Scientist: The target is ribosomal RNA large subunit methyltransferase H from Alphaproteobacteria, possibly just one domain of it. What is the site like?

Colleague: It spans helices and loops, mixing hydrophobic side chains with charged ones. Every structure and binding effect we discuss is computed rather than measured.

Scientist: The target sequence is: MQVTLLTVGRLKNGPEKQLIDTYVKRCPWPVSIHEVEEKRPIKGVERMAREGDLLQKALKDHGGAAPYIIALDERGKTMRSPDFAKLIEKRQDAGTANLVFLIGGADGYAPDIKQQAHSLLSLGEMTWPHMMARVLICEQLYRASCILAGHPYHKD

The starting minibinder, 75 residues long, is: SDYSDEPMTEEEIELFRELLAKFLEAMAMGDPEFFLELYYGEEGKQFNALMRKYWGYAISEEEAEAAARRHRHHH

Each trial makes replacements in the parent, meaning the best binder so far. Binder Met29, in helix 1, has no steady contact with the target. Tell me if p.Met29Lys compromises binding.

Colleague: No, predicted binding is intact but no better, so the parent stays. Lys29 forms a salt bridge with target Asp156, while binder Arg70 loses its hydrogen bond to the backbone of target Glu125. The two changes may cancel.

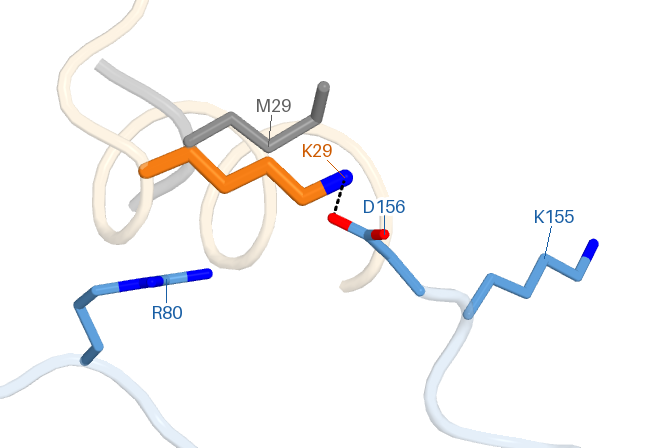
Here p.Met29Lys appears near target Lys155 and Asp156, with the old side chain gray, the new one orange and target residues blue. Each close-up shows one of several predicted models, with close polar atoms joined by dashes; the text follows the consensus of the predictions, so the two can differ.

Scientist: Arg70, in binder helix 4, also lies against target Glu125 and forms a salt bridge with it. Does p.Arg70Tyr make this a weaker binder?

Colleague: No, modelled binding is essentially unchanged, and the parent stays. Tyr70 rests on Glu125 without either polar bond, suggesting those bonds add little.

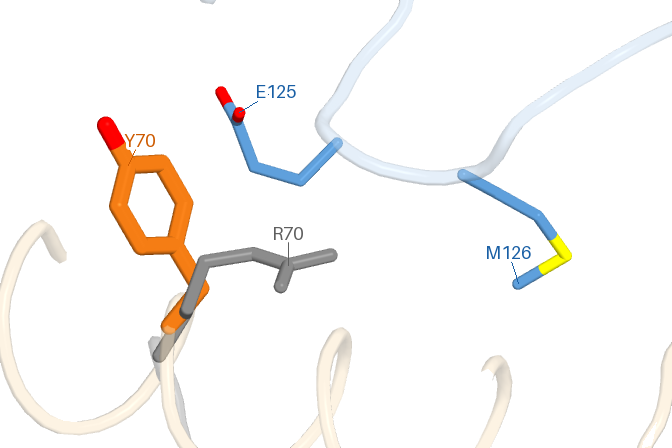
The p.Arg70Tyr replacement beside target Glu125 and Met126.

Scientist: Binder Phe47, in helix 3, leans on target Trp128. Is complex formation favoured or disfavoured by p.Phe47Ser?

Colleague: Strongly disfavoured in the prediction, with no reliable placement of the binder. Small, polar serine probably cannot fill the hydrophobic space the ring leaves.

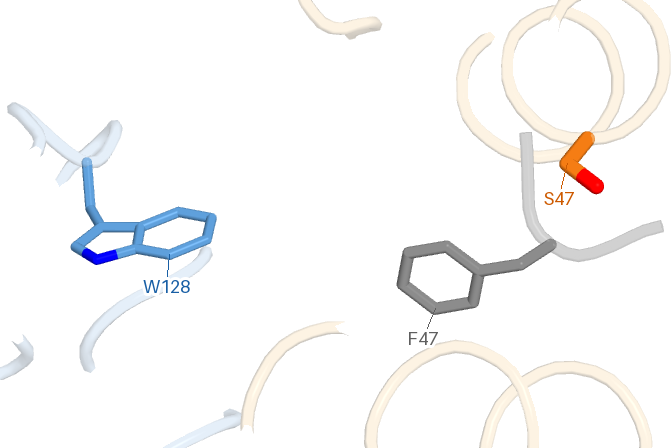
The p.Phe47Ser replacement beside target Trp128.

Scientist: Binder Met8, in a loop, touches target Pro15 and Leu19, and its backbone hydrogen-bonds to Gln18. What happens to binding with p.Met8Ile?

Colleague: Predicted binding decreases, and the arrangement becomes uncertain. Flexible methionine may follow this surface better than branched isoleucine.

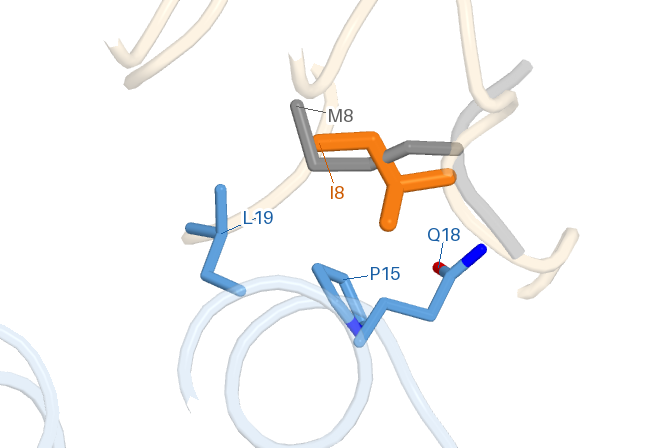
The p.Met8Ile variant laid onto the parent's pose, with target Pro15, Gln18 and Leu19.

Scientist: Now Met8 changes together with binder Leu20, which reaches from helix 1 to target Trp128, Leu136 and Glu139. Tell me if p.Met8Tyr/p.Leu20Val compromises binding.

Colleague: Yes, predicted binding is severely compromised, and no dependable complex emerges. Tyrosine may be too bulky or valine too short, but their effects cannot be separated.

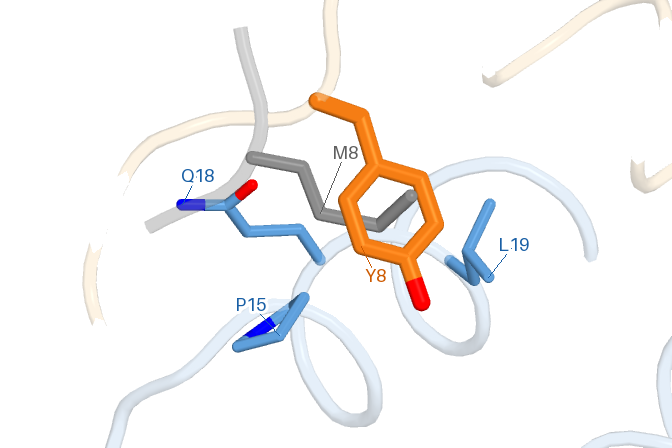
The p.Met8Tyr replacement with target Pro15, Gln18 and Leu19.

Scientist: Binder Glu25, in helix 1, grazes target Arg143, Lys155 and Asp156, while binder Phe47 meets target Trp128. Does p.Glu25Arg/p.Phe47Trp make a weaker binder?

Colleague: Yes, far weaker by prediction, with its position unresolved. Arginine could repel the nearby positive groups, or tryptophan could overfill phenylalanine's space. Either might be responsible.

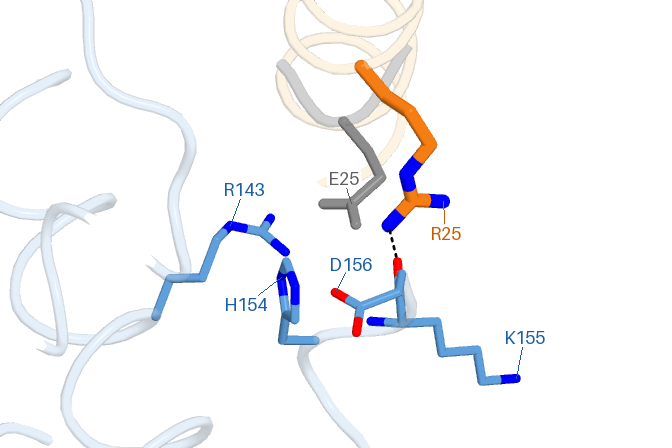
The p.Glu25Arg replacement near target Arg143, Lys155 and Asp156.

Scientist: In binder helix 1, Ile13 touches target Gln18. Binder Ala21 sits against target Tyr153, its backbone hydrogen-bonding to Arg143. Is complex formation favoured or disfavoured by p.Ile13Val/p.Ala21Ile?

Colleague: Heavily disfavoured, as computed, leaving no trustworthy contacts to read. Crowding at position 21 is plausible, though shortening residue 13 may also cost packing.

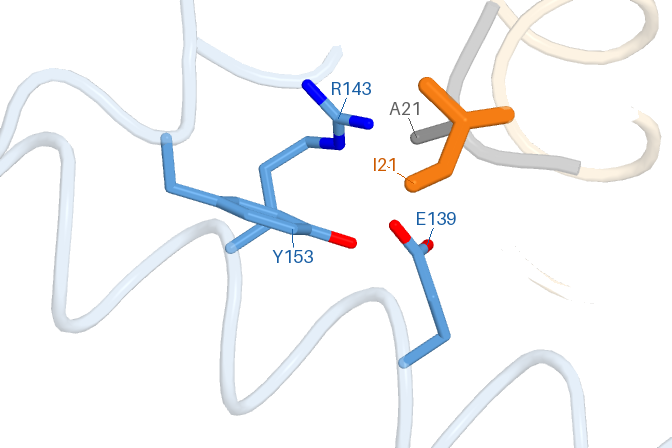
The p.Ala21Ile replacement with target Glu139, Arg143 and Tyr153.

Scientist: Binder Tyr54, in helix 3, rests on target Pro15. Suppose p.Tyr54His goes in. What happens to binding?

Colleague: It is predicted to decrease. His54 still meets Pro15, but its smaller, more polar ring probably covers the proline less well.

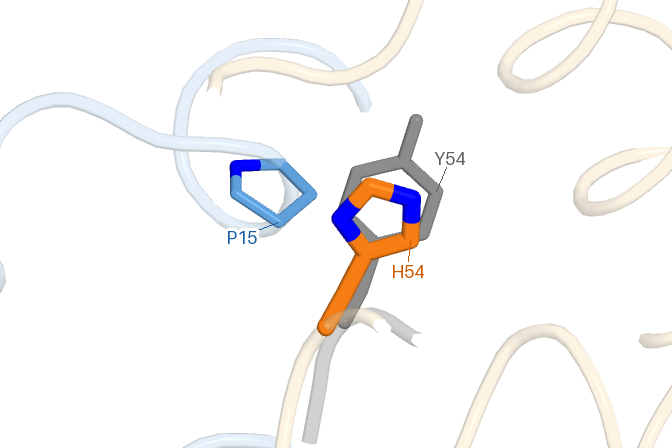
The p.Tyr54His replacement beside target Pro15.

Scientist: At that same tyrosine against target Pro15, tell me if p.Tyr54Lys compromises binding.

Colleague: Yes, predicted binding suffers greatly, and the binder has no convincing placement. Together with histidine's milder loss, this suggests the proline prefers a broad aromatic face to a flexible, charged chain.

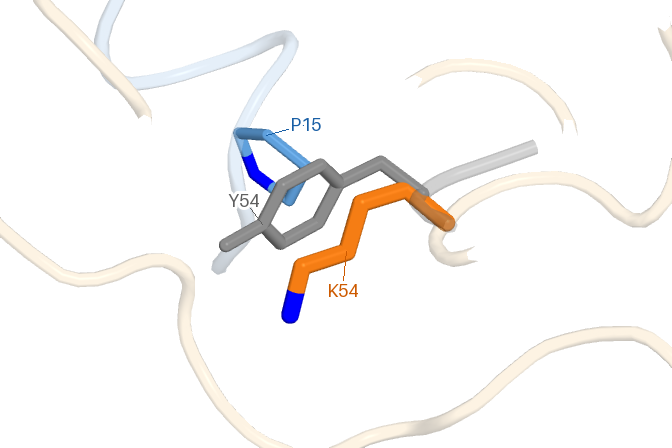
The p.Tyr54Lys replacement beside target Pro15.

Scientist: Binder Ala21 adjoins target Arg143 and Tyr153, and Glu63, in binder helix 4, hydrogen-bonds to the backbone of target Thr127. Does p.Ala21Gln/p.Glu63Asp weaken the binder?

Colleague: Yes, it is modelled as weaker. Gln21 lies against Arg143 without alanine's hydrogen bond, and Asp63 only brushes target Met126 and Thr127. Binder Arg17 picks up target Tyr153, while binder Leu24 loses target Glu139. Glutamine may disturb the local fit and aspartate may fall short, but neither is isolated.

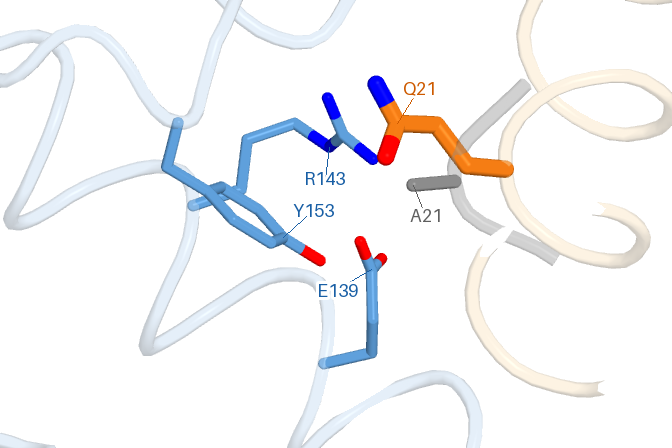
The p.Ala21Gln replacement with target Glu139, Arg143 and Tyr153.

Scientist: Binder Leu24, in helix 1, contacts target Leu136 and Glu139. Does p.Leu24Gly favour or disfavour complex formation?

Colleague: The prediction is that it disfavours it. Gly24 makes no lasting target contact, and binder Arg70 loses its hydrogen bond to target Glu125. Glycine removes hydrophobic surface and may also loosen the helix.

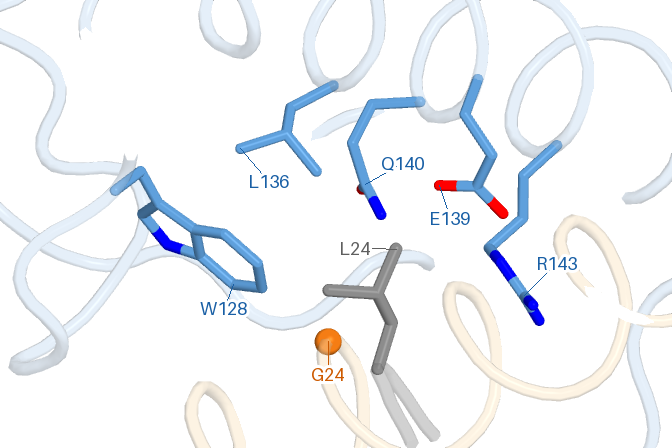
The p.Leu24Gly replacement near target Leu136 and Glu139.

Scientist: Take binder Ala21 alone, next to target Arg143 and Tyr153. What happens to binding with p.Ala21Asp?

Colleague: Computed binding decreases, and the geometry is uncertain. Target Glu139 may repel aspartate, but limited room would fit all the variants here, since isoleucine, glutamine and aspartate are each larger than alanine.

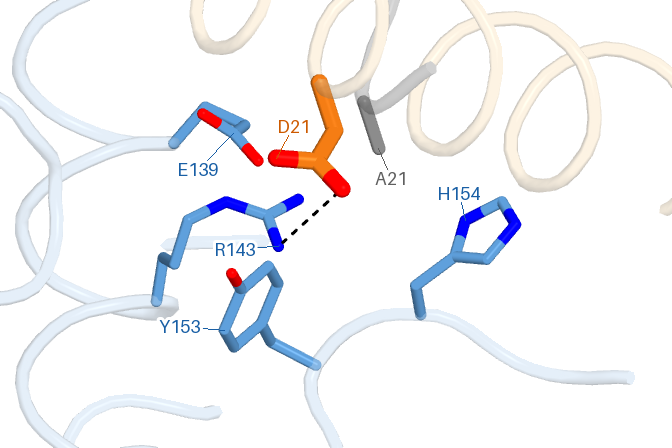
The p.Ala21Asp replacement with target Glu139, Arg143 and Tyr153.

Scientist: Binder Leu20 nestles against target Trp128, Leu136 and Glu139. Tell me if p.Leu20Arg compromises binding.

Colleague: Yes, the predicted loss is large, with no credible bound arrangement. Burying a charge among hydrophobic groups probably costs more than pairing with Glu139 could repay. The starting design remains the parent.

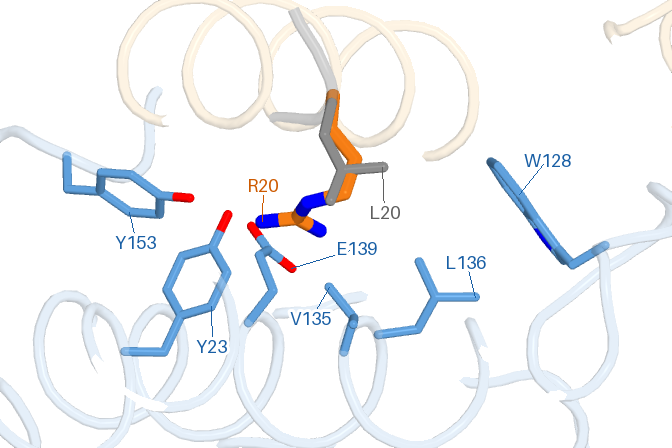
The p.Leu20Arg variant laid onto the parent's pose, with target Trp128, Leu136 and Glu139.

Scientist: Binder Tyr57, in a loop, touches target Pro129, while Ala67, in binder helix 4, hardly reaches target Glu125 and Met126. Does p.Tyr57Ser/p.Ala67Trp make a weaker binder?

Colleague: No, a stronger one is predicted, and it becomes the parent. Ser57 only skims Pro129, whereas Trp67 settles against Met126. A large ring suits methionine's polarizable side chain and may explain the gain, but neither replacement is tested alone.

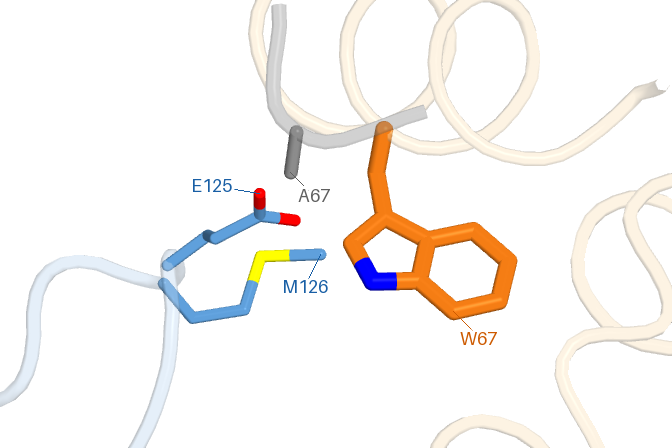
The p.Ala67Trp replacement beside target Glu125 and Met126.

Scientist: In this parent, Ile13 meets target Gln18, and Glu63 touches target Met126 while hydrogen-bonding to the Thr127 backbone. Is complex formation favoured or disfavoured by p.Ile13Met/p.Glu63Ala?

Colleague: Disfavoured, as modelled. Met13 reaches target Leu19 as well as Gln18, but Ala63 loses the hydrogen bond and scarcely meets Met126. As with aspartate earlier, glutamate's reach may be missed, though both trials include another replacement.

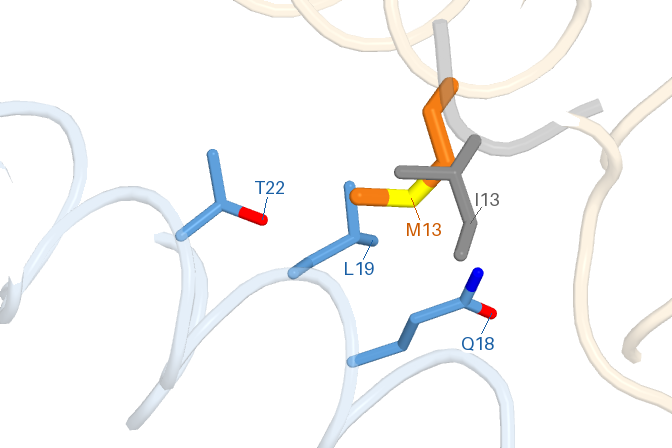
The p.Ile13Met replacement with target Gln18, Leu19 and Thr22.

Scientist: Binder Arg17, in helix 1, lies on target Tyr23, close to target Arg26. Suppose p.Arg17Met is introduced. What happens to binding?

Colleague: Predicted binding increases, making this the parent. Met17 fits against target Thr22, Tyr23 and Arg26, probably relieving repulsion between the arginines while adding hydrophobic contact. Binder Ile13 gains target Thr22. Contacts from the starting design also return: binder Glu14's salt bridge with target Arg26, and binder Leu20 against target Trp128.

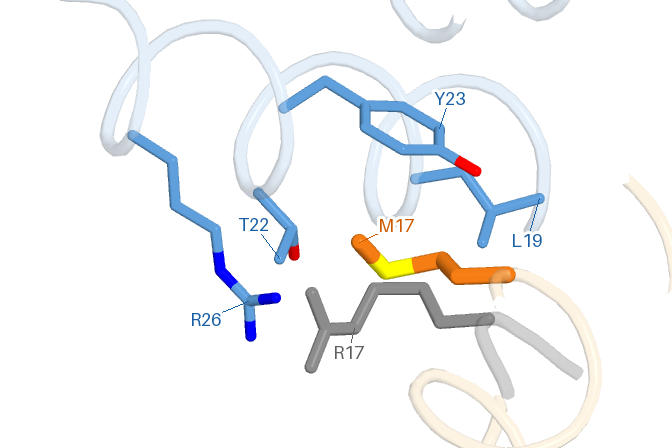
The p.Arg17Met replacement with target Thr22, Tyr23 and Arg26.

Scientist: Binder Trp55, in helix 3, touches target Pro15, Glu16, Leu19 and Met132, and hydrogen-bonds to Glu16. Tell me if p.Trp55Phe compromises binding.

Colleague: It doesn't; it strengthens predicted binding and is carried forward. Phe55 keeps Pro15, Glu16 and Leu19, without the hydrogen bond. Binder Tyr3, Leu20 and Ile59 gain target Met131, Met132 and Trp128, respectively, so the smaller ring may let the surfaces settle closer.

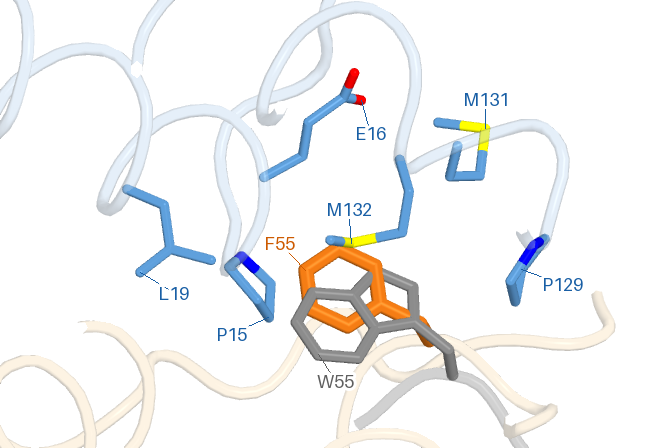
The p.Trp55Phe replacement with target Pro15, Glu16, Leu19 and Met132.

Scientist: Binder Phe55 now covers target Pro15, Glu16 and Leu19, while binder Ser57 grazes target Pro129. Does p.Phe55Asn/p.Ser57Met make a weaker binder?

Colleague: Yes, much weaker in the prediction. Asn55 hydrogen-bonds to Glu16 but leaves Pro15 and Leu19. Met57 contacts Pro129 and binder Met8 adds packing against target Gln18, yet binder Leu20 and Glu63 lose packing against target Met132 and Thr127, respectively. Hydrophobic coverage at position 55 probably outweighs the hydrogen bond, although Met57 may share the blame.

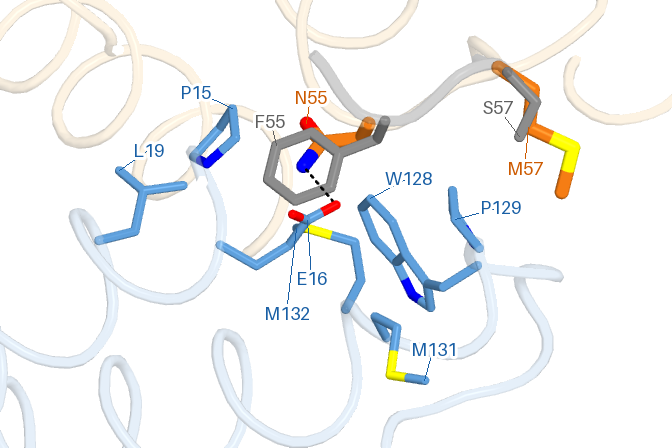
The p.Phe55Asn/p.Ser57Met replacements near target Pro15, Glu16, Leu19 and Pro129.

Scientist: Which design is best overall?

Colleague: The one carrying p.Arg17Met/p.Trp55Phe/p.Tyr57Ser/p.Ala67Trp, with a confidently modelled interface and far better predicted binding than the start. Its sequence is: SDYSDEPMTEEEIELFMELLAKFLEAMAMGDPEFFLELYYGEEGKQFNALMRKYFGSAISEEEAEAWARRHRHHH

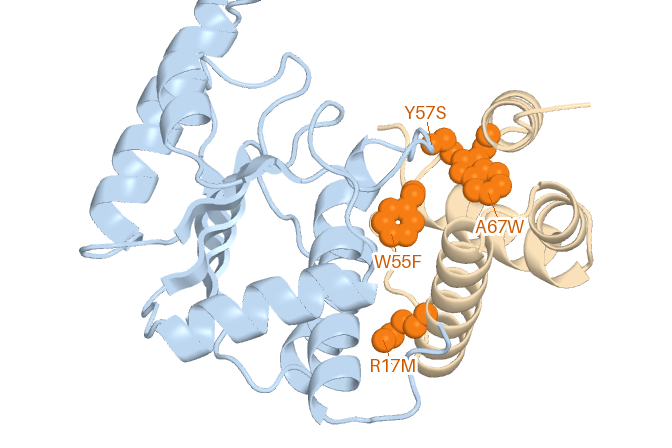
The whole final complex, with the target pale blue, the binder pale orange and side chains differing from the start as orange spheres.

Scientist: What does this target want from a binder?

Colleague: The predictions favour closely fitted hydrophobic side chains. On binder helix 1, that means Met17 against target Tyr23 and Arg26, leucines at 20 and 24 against target Leu136, and a small alanine at 21. Binder helix 3 does best with aromatic rings: Phe47 on target Trp128, and Tyr54 and Phe55 around target Pro15, where the binder's flexible Met8 also sits.

With less certainty, they favour binder Trp67 on target Met126, together with binder Ser57, and a glutamate at 63 long enough to reach the backbone of target Thr127.

They argue against positive charge at binder positions 17 and 20, enlarging position 21, stripping the side chain from 24, and trading helix 3's aromatic contacts for polar ones. Peripheral salt bridges appear to matter less than a snug hydrophobic centre.